Redesigning a three-helix minibinder against an Hpt domain, one trial at a time

The target is an Hpt (histidine-containing phosphotransfer) domain protein from Chitinophagaceae, possibly one domain of the full sequence. Domains of this family relay phosphoryl groups between signalling proteins.

Target sequence: MKNLNTHTPPFIVAPARELYDLSMLEEMDDAEYLHEMLAILLREAPKDLKEMKEALLVGNIDLVCQKAHKLKSSAGIIQAEKLVTIVDDIEVMGKNGATFNQLLCFIDNAALEYSCIEKALKIHLPELK

The binder is a minibinder of 91 residues.

Starting binder sequence: MEEELSEEEQEEAVRYLKRRLTEIKEMITRYPNDEDILKDLMKEMDDIRKKMQKLDEESRDRLISLFLEVLYKLLKARPNVRKALRRRRRR

This is the structural model for those sequences.
């Protein structure tokens, strides 16, 4: 067990990649609207990812694509470009007859990326007040 | 006087709000660089959001996907502001 609880020097905190960017939402100049959109994302994205995987397990590829399309919009609003790319690929692959294993891999990658975004958002929410 | 929207009234509201969202999407496509129009469409989106909040959860769920799609398209259509912000990042 490491007693220091940290893998990075204390004076270097910024993530190596941009997980999201709230500037599009901030253009609305309405903090309540921004917080509502983030709350919707945090509620809907986990459901969309779960439903995508369940839909894939039963062979409902149309529903996989529908949920990927919805998640793409949510991710796009916060400029989460890596997540946008992954879910866009899911939608395209689903329409082009990708295999079960190909789609499952991308759905799992989307869930991992979302998890990183969620953690980062929860850190930044108090700072945006 | 708690007047809940009937199932028929919920269904009518969903159809109406879908039509408004579709029209906004078409307006964004037609006028992607008109700042005054895009600002008016943002106000329309806020009005639609508030109306959706008055619907039951099932009806809101039928609209949320289209709402998010149109909102993303609208926010993305402000390219002059986004271009200016990207240029200023160098400072």
């Amino acid at each position: 067990m490491k007693n220091l609880n940290t893998h990075t020097p204390p004076f270097i905190v910024a993530p190596a990649r941009e997980l999201y960017d709230l500037s599009m939402l901030e253009e609305m100049d309405d903090a309540e609207y921004l917080h509502e959109m983030l709350a919707i994302l945090l509620r809907e994205a986990p459901k969309d990812l779960k439903e995508m995987k369940e839909a894939l397990l039963v062979g409902n590829i149309d529903l996989v694509c529908q949920k990927a399309h919805k998640l793409k919009s949510s991710a796009g609003i916060i400029q989460a470009e890596k997540l946008v790319t992954i879910v866009d690929d899911i939608e395209v692959m689903g329409k082009n007859g990708a295999t079960f294993n190909q789609l499952l891999c991308f759905i799992d990658n989307a869930a991992l990326e979302y998890s990183c975004i969620e953690k980062a958002l929860k850190i930044h929410l108090p700072e945006l007040k | 006087m708690e007047e809940e929207l009937s199932e028929e009234e919920q269904e009518e509201a969903v159809r109406y709000l879908k039509r408004r969202l579709t029209e906004i999407k078409e307006m964004i496509t037609r006028y992607p660089n008109d700042e005054d129009i895009l600002k008016d469409l943002m106000k329309e989106m806020d009005d639609i959001r508030k109306k959706m909040q008055k619907l039951d959860e099932e009806s809101r769920d039928r609209l949320i996907s289209l709402f998010l799609e149109v909102l993303y398209k609208l926010l993305k259509a402000r390219p002059n502001v986004r271009k200016a912000l990207r240029r200023r990042r160098r400072r």

The site lies almost wholly on target helices. Its greasy part includes Met24, Met28, Met37, Ile40 and Ile77, with Tyr33 beside them. Around these sit acids (Glu27, Glu36, Glu44), bases (Arg43, Lys47, Lys70) and a small-residue stretch, Ser73 to Gly76. The binder meets this surface with its second and third helices. Each trial below changes the parent sequence, meaning the best design so far. Structures and binding outcomes alike are computed; none has been measured.

1. The first trial makes two swaps in binder helix 3, I64Y/R82Y. In the parent sequence, Ile64 packs against target Ile40, and Arg82 lies along target Met24. Once I64Y/R82Y is made, the interaction with the target is predicted to be undermined, and the parent sequence stays as it was. Tyr64 still reaches Ile40, while Tyr82 now rests on target Glu27 and binder Phe67 gains contact with Tyr33. One likely factor is that a neutral tyrosine at 82 cannot answer the charge of Glu27 as an arginine could, but the trial does not separate the two swaps.

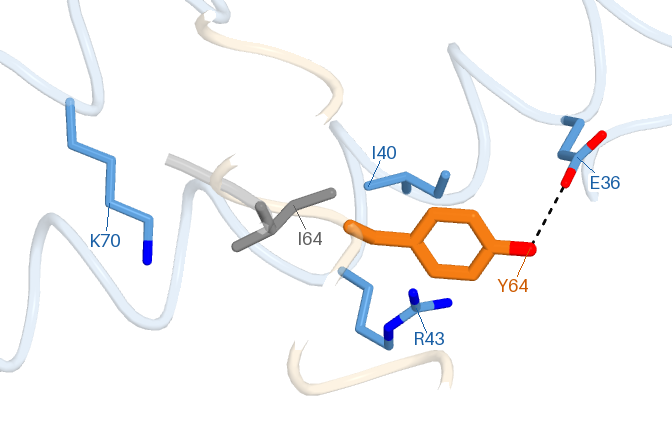
I64Y in close-up, with the old side chain in gray, the new one in orange, and target residues Glu36, Ile40, Arg43 and Lys70 in blue. Only one of the repeated predictions is pictured each time, with dashes for its possible hydrogen bonds; the text counts only contacts that most of the models share.

2. The next trial is S65W/R78K, also in helix 3. Binder Ser65 sits against target Lys70, and Arg78 forms a salt bridge with target Glu27. With S65W/R78K installed, the binder is predicted to prove inferior, so neither swap is kept. Lys78 keeps the salt bridge to Glu27, Trp65 spreads over Gln66 and Lys70, and binder Asp61 gains a salt bridge with Arg43. The added contacts do not explain the loss; perhaps the large indole is costly to fit where a small serine had been, though R78K may share the blame.

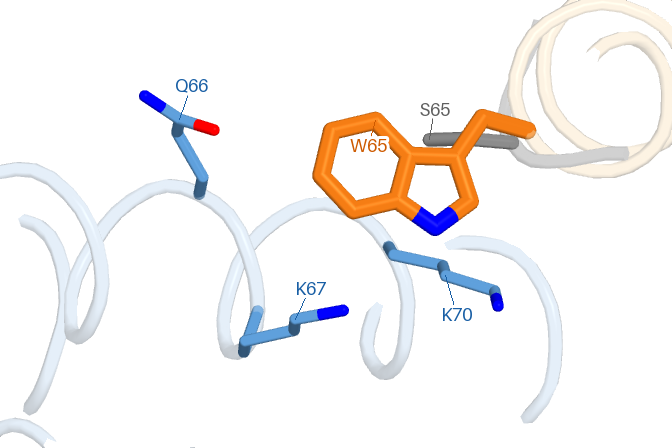
S65W in close-up, with target residues Gln66, Lys67 and Lys70.

3. This trial returns to position 65 and adds a neighbour one face along: S65A/Y72L. Ser65 touches target Lys70, and Tyr72 packs on target Ser73, Gly76 and Ile77. Within the binder, the S65A/Y72L change is predicted to increase affinity for the target, and both swaps enter the parent sequence. Ala65 and Leu72 touch the same target residues as before. Elsewhere, binder Asp61 gains a salt bridge with Lys47, and Ile64 packs on Glu44. A compact, greasy leucine may suit the patch around Ile77 better than a large ring with a hydroxyl, but the pair is judged only as a pair.

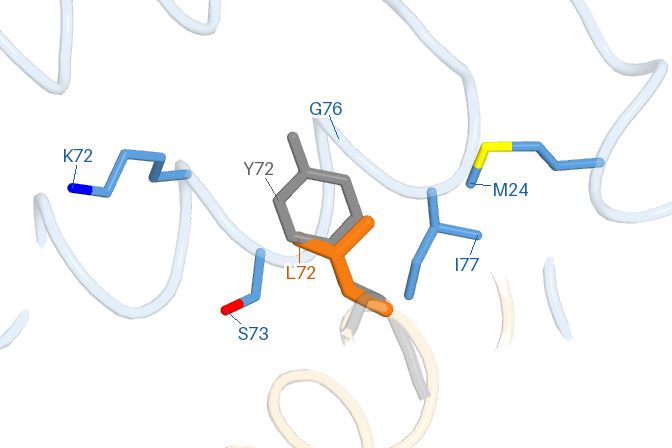
Y72L in close-up, with target residues Met24, Lys72, Ser73, Gly76 and Ile77.

4. Now Leu72 is swapped alone, L72T. The leucine packs on target Ser73, Gly76 and Ile77. Once L72T is made, the interaction with the target is predicted to be severely undermined, and Leu72 stays. Thr72 makes a hydrogen bond to the backbone of Ser73, but the packing is gone. The likely reason is that one polar contact does not repay the loss of greasy surface beside Ile77.

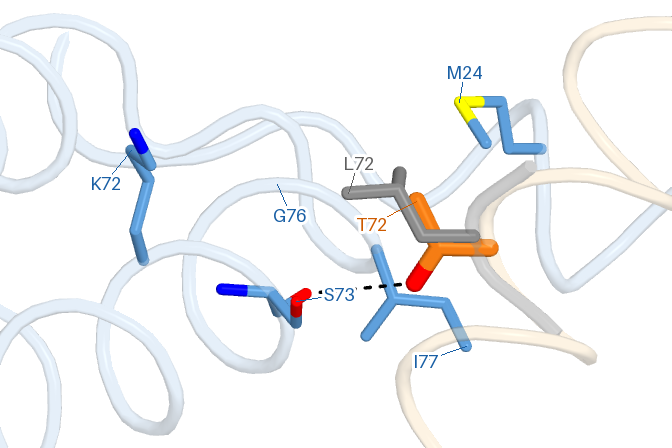
L72T in close-up, with target residues Met24, Lys72, Ser73, Gly76 and Ile77.

5. Position 65 is tried with a charge, together with a swap near the binder's C-terminus: A65K/R88K. Ala65 packs on target Lys70, and Arg88 has no lasting contact. With A65K/R88K installed, the binder is predicted to prove inferior, and the parent sequence is unchanged. Lys88 gains a salt bridge with target Asp21, yet Lys65 still lies against Lys70. Two positive charges side by side probably repel, which would fit the result, although the swaps are not tested apart.

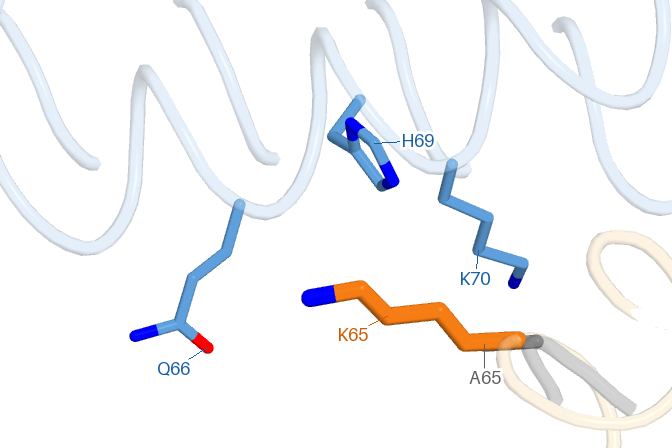
A65K in close-up, with target residues Gln66, His69 and Lys70.

6. The same position then receives an aromatic ring, as the single swap A65Y. Ala65 is a small side chain resting on target Lys70. Within the binder, the A65Y change is predicted to decrease affinity for the target by a large margin, and Ala65 is retained. Tyr65 actually gains contacts: hydrogen bonds to Glu44 and Asp48, and packing on Glu44 and Lys70. Meanwhile, binder Leu75 loses its packing on Ile77. It seems that the bulk at 65 disturbs the fit elsewhere and costs more than the new bonds return.

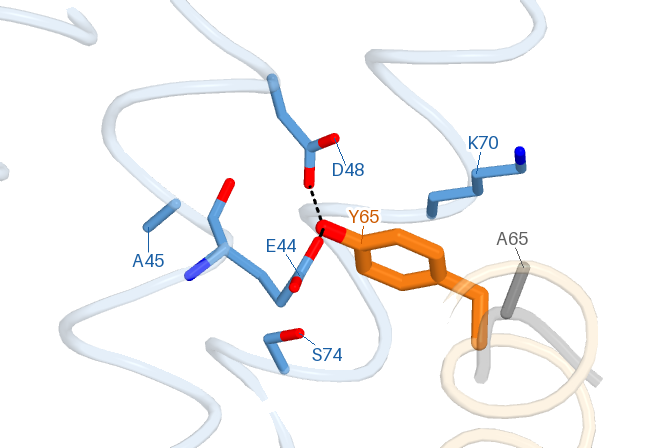
A65Y in close-up, with target residues Glu44, Ala45, Asp48, Lys70 and Ser74.

7. L72I exchanges one greasy side chain for another of equal size. Leu72 packs on target Ser73, Gly76 and Ile77. Once L72I is made, the interaction with the target is predicted to be badly undermined, so the leucine remains. Ile72 touches the same three residues, while binder Leu68 shifts its packing from Ile77 to Ile40. These contacts do not account for so large a drop. Isoleucine branches closer to the backbone than leucine does, so side-chain shape may matter here as well as greasiness.

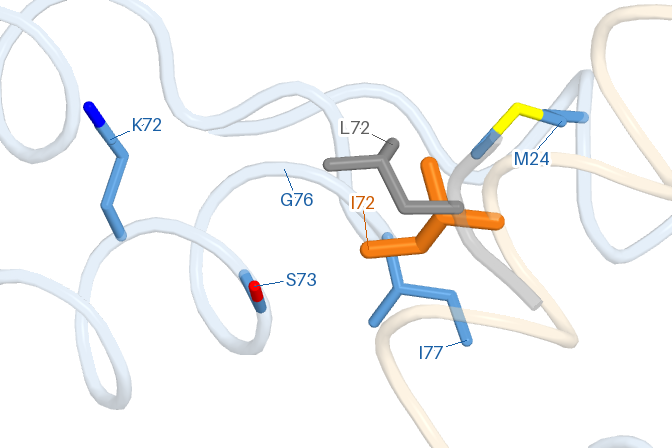
L72I in close-up, with target residues Met24, Lys72, Ser73, Gly76 and Ile77.

8. L71Q puts a polar side chain into a greasy setting. Binder Leu71 packs on target Met37 and Ile77. With L71Q installed, the binder is predicted to prove superior, and Gln71 joins the parent sequence. Gln71 keeps the packing on Met37 and Ile77, and adds both packing on Tyr33 and a hydrogen bond to it. In exchange, binder Asp46 and Arg49 lose contact with Tyr33, and Arg49 trades Met37 for Ile40. A plausible reading is that glutamine satisfies the tyrosine's polar group without giving up the greasy contacts.

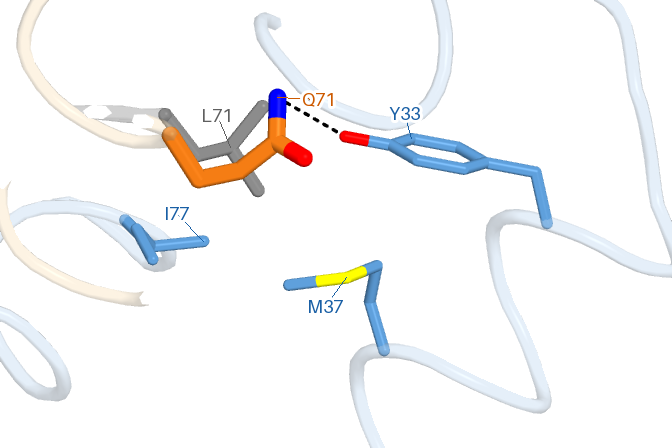
L71Q in close-up, with target residues Tyr33, Met37 and Ile77.

9. E69L tests the rim of helix 3, where binder Glu69 only grazes target His69 and Ser73. Within the binder, the E69L change is predicted to leave affinity for the target about the same, and Glu69 is kept. Leu69 grazes the same two residues, and binder Asn80 gains a hydrogen bond with Glu27. With so little contact at 69 either way, a small effect is unsurprising.

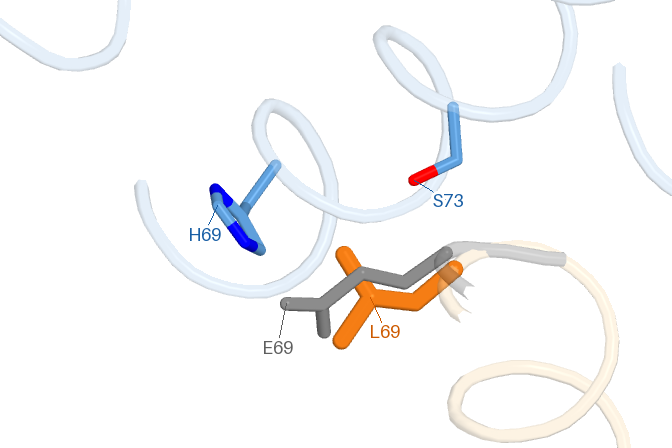
E69L in close-up, with target residues His69 and Ser73.

10. Position 69 is changed again, now alongside its neighbour: E69R/Q71V. Glu69 has only slight contact with target His69 and Ser73, whereas Gln71 hydrogen-bonds to Tyr33 and packs on Tyr33, Met37 and Ile77. Once E69R/Q71V is made, the interaction with the target is predicted to be undermined, and neither swap is carried forward. Arg69 still makes only slight contact, and binder Arg82 gains a salt bridge with Glu27. Val71 holds Met37 and Ile77 but loses Tyr33 altogether. That lost polar partner is a likely contributor, although E69R cannot be cleared.

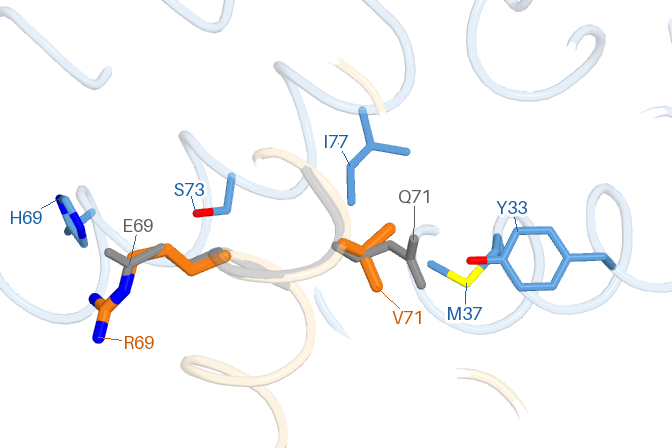
E69R/Q71V in close-up, with target residues Tyr33, Met37, His69, Ser73 and Ile77.

11. A65P places a proline within helix 3, at the alanine that packs on target Lys70. With A65P installed, the binder is predicted to prove inferior, and Ala65 stays. Pro65 still packs on Lys70, so the contact itself explains nothing. Proline lacks the backbone hydrogen that a helix normally uses for bonding, so strain in the helix is the probable cost.

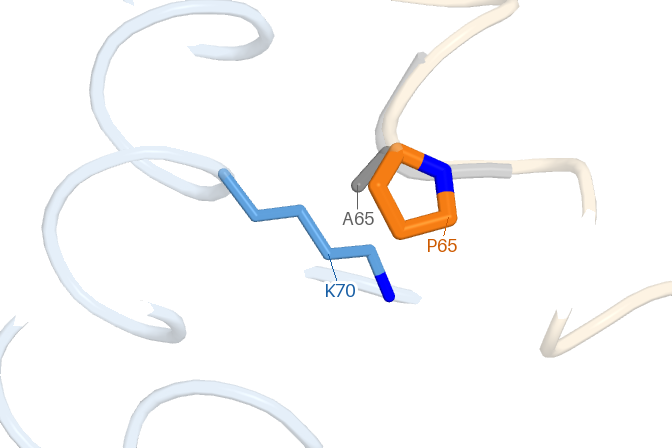
A65P in close-up, with target residue Lys70.

12. L68P puts proline one turn further along, where binder Leu68 packs on target Lys70. Within the binder, the L68P change is predicted to decrease affinity for the target greatly, and the leucine is kept. Pro68 makes only passing contact with Ser73, Ser74 and Ile77, and the salt bridge between binder Asp61 and Lys47 disappears. Both a poorly tolerated proline in the helix and the loss of leucine's greasy bulk could contribute.

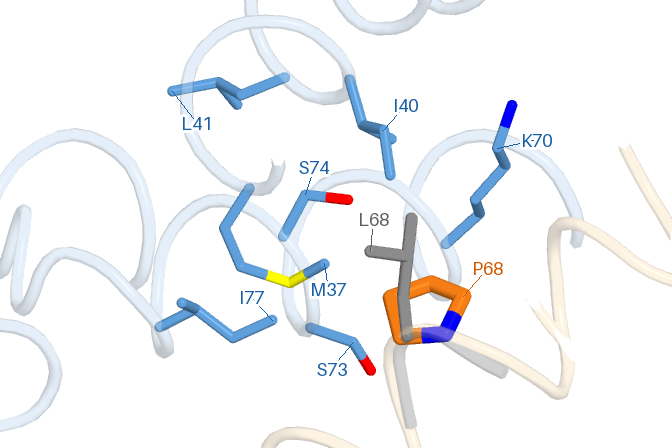
L68P in close-up, with target residues Met37, Ile40, Leu41, Lys70, Ser73, Ser74 and Ile77.

13. R49M/P79K pairs a swap in helix 2 with one late in helix 3. Binder Arg49 packs on target Glu36 and Ile40 and forms a salt bridge with Glu36; Pro79 has no lasting contact. Once R49M/P79K is made, the interaction with the target is predicted to be strengthened, and both swaps enter the parent sequence. Met49 packs on Tyr33, Glu36, Met37 and Ile40, while Lys79 packs on Met24 and hydrogen-bonds to Gln79. Binder Arg82 also gains a salt bridge with Glu27, though Arg60 now lies near the like-charged Arg43. Wider greasy contact from Met49 may outweigh the lost salt bridge, but the two swaps share the credit.

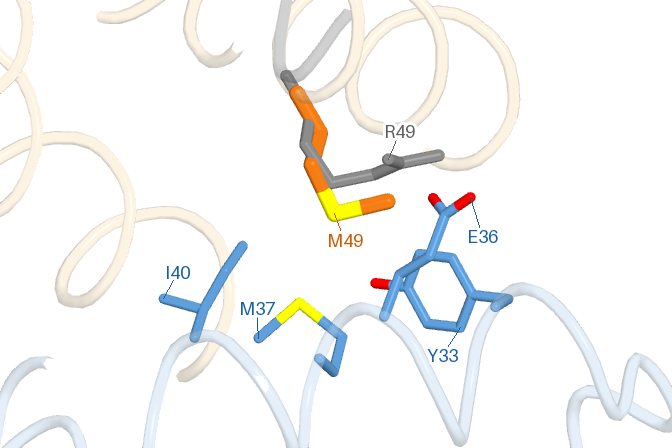
R49M in close-up, with target residues Tyr33, Glu36, Met37 and Ile40.

14. M42G/I64V trims two greasy side chains. Binder Met42 packs on target Met28 and Tyr33, and Ile64 on Ile40, Glu44 and Lys70. With M42G/I64V installed, the binder is predicted to prove equivalent, and the parent sequence is left alone. Gly42 barely meets Met28, and Val64 keeps only Glu44. Such losses would suggest a weaker design, so the contacts do not explain the level result.

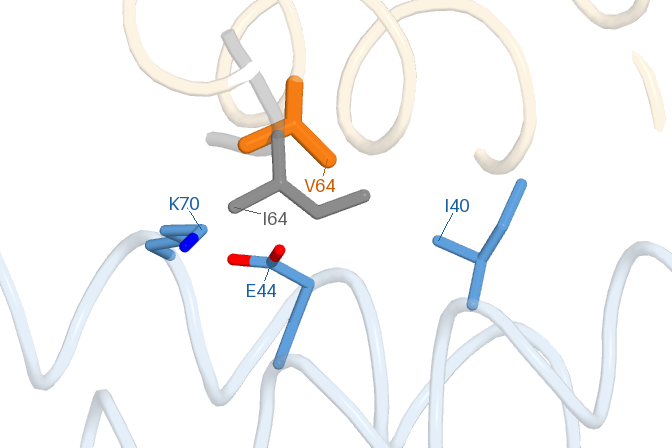
I64V in close-up, with target residues Ile40, Glu44 and Lys70.

15. R30K/D46L changes helix 1 and helix 2. Binder Arg30 has no lasting contact; Asp46 packs on target Tyr33 but lies near the like-charged Glu36. Within the binder, the R30K/D46L change is predicted not to alter affinity for the target appreciably, and neither swap is kept. Lys30 remains out of contact, Leu46 brushes Asp30 and Tyr33, and binder Met42 loses Tyr33. Relief from the like charge may offset the lost packing.

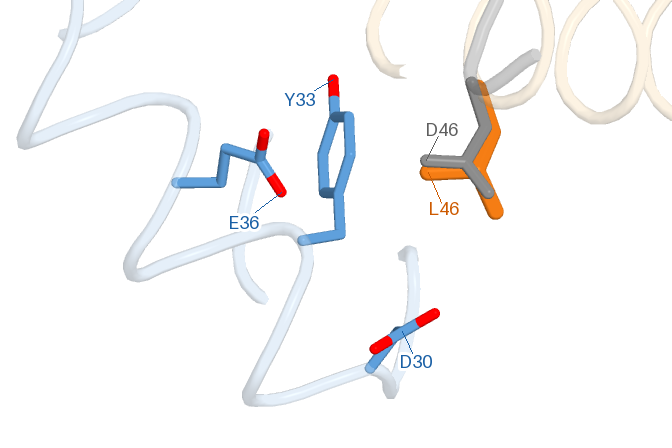
D46L in close-up, with target residues Asp30, Tyr33 and Glu36.

16. E4P/R19S alters the N-terminal loop and helix 1, where neither Glu4 nor Arg19 has a lasting contact with the target. Once E4P/R19S is made, the interaction with the target is predicted to be preserved much as in the parent sequence, which stands. Pro4 and Ser19 are equally remote, and distance from the interface is the simplest explanation.

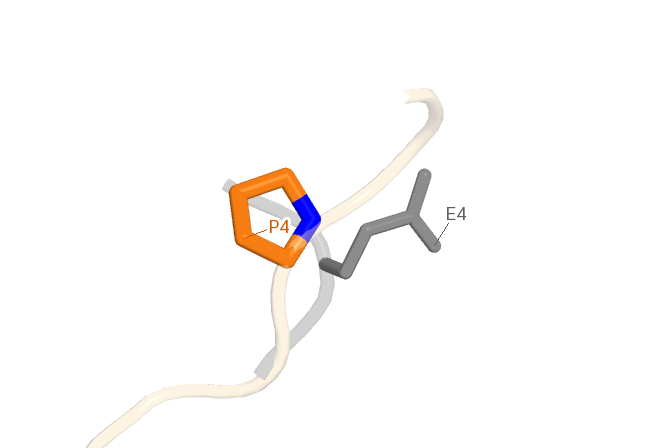
E4P in close-up, with no target residue close enough to be drawn.

17. I64Y/K76V brings tyrosine back to position 64. Binder Ile64 packs on target Ile40, Glu44 and Lys70, and Lys76 only skims Met24. With I64Y/K76V installed, the binder is predicted to prove inferior, and both original residues remain. Tyr64 keeps Ile40 and Glu44 and adds a hydrogen bond to Arg43, but loses Lys70; Val76 packs on Met24. The gains do not explain the result. A larger, polar-tipped ring may fit poorly at 64, though K76V is not ruled out.

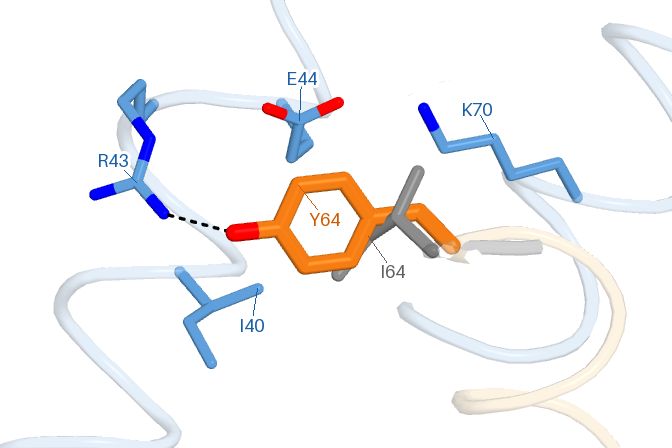
I64Y in close-up, with target residues Ile40, Arg43, Glu44 and Lys70.

18. L68I/K79R changes two contact residues in helix 3. Binder Leu68 packs on target Lys70 and Ile77, while Lys79 packs on Met24 and hydrogen-bonds to Gln79. Within the binder, the L68I/K79R change is predicted to decrease affinity for the target, and the parent sequence is retained. Arg79 keeps its earlier contacts and adds a hydrogen bond to Ser23 and a salt bridge with Glu27. Ile68, however, packs only on Ser73, and binder Ile64 loses Lys70. The altered packing around 68 is the likelier cause, but the pair is not separated.

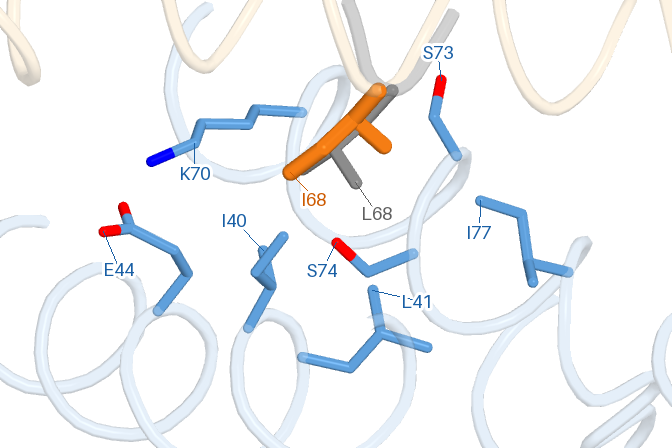
L68I in close-up, with target residues Ile40, Leu41, Glu44, Lys70, Ser73, Ser74 and Ile77.

The best design is therefore the parent sequence left by trial 13, carrying R49M, S65A, L71Q, Y72L and P79K. It is predicted to bind far better than the starting design.

Final binder sequence: MEEELSEEEQEEAVRYLKRRLTEIKEMITRYPNDEDILKDLMKEMDDIMKKMQKLDEESRDRLIALFLEVQLKLLKARKNVRKALRRRRRR

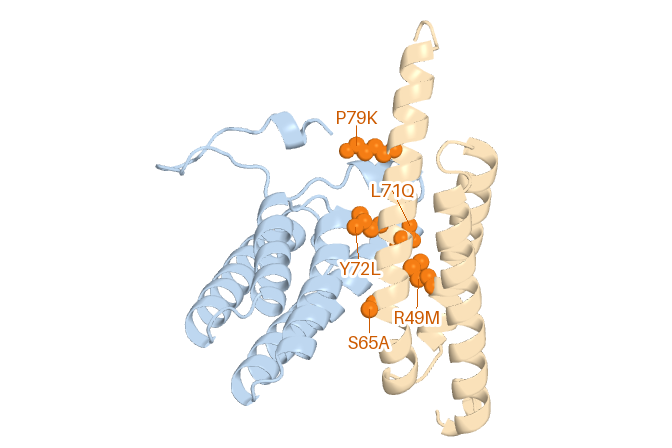
The whole final complex, with the target in pale blue, the binder in pale orange, and the side chains that differ from the start as orange spheres.

What this target wants from a binder, as far as the predictions show, is a closely fitted third helix supported by the second. Position 72 carries the clearest lesson: they favor leucine against Ser73, Gly76 and Ile77, and threonine or isoleucine alone is far worse. At 65, beside Lys70, they favor a small side chain. Tyrosine and proline each fail there alone, and lysine and tryptophan fail in pairs.

Position 68 favors leucine. Proline is far worse, and isoleucine loses in company with K79R. Position 71 rewards a side chain that is both polar and able to pack: glutamine beats leucine by itself, apparently by bonding to Tyr33 while still covering Met37 and Ile77. At 64, isoleucine is the safer choice, since tyrosine loses in two different pairs, while valine is tolerated alongside M42G.

Methionine at 49 and lysine at 79 are favored together, so their separate worth is unknown. Near Glu27, positive charge at 78 and 82 makes chemical sense, and in the final model Glu57 and Asp61 pair with Lys47, but no trial isolates these positions. Swaps at 69, and at 4 and 19 away from the site, offer little.

The predictions therefore advise against bulk at 65, proline within helix 3 at 65 or 68, and side chains branched near the backbone at 72. They also caution against counting contacts: several losing swaps gain hydrogen bonds or salt bridges, yet seem to spoil the fit around them.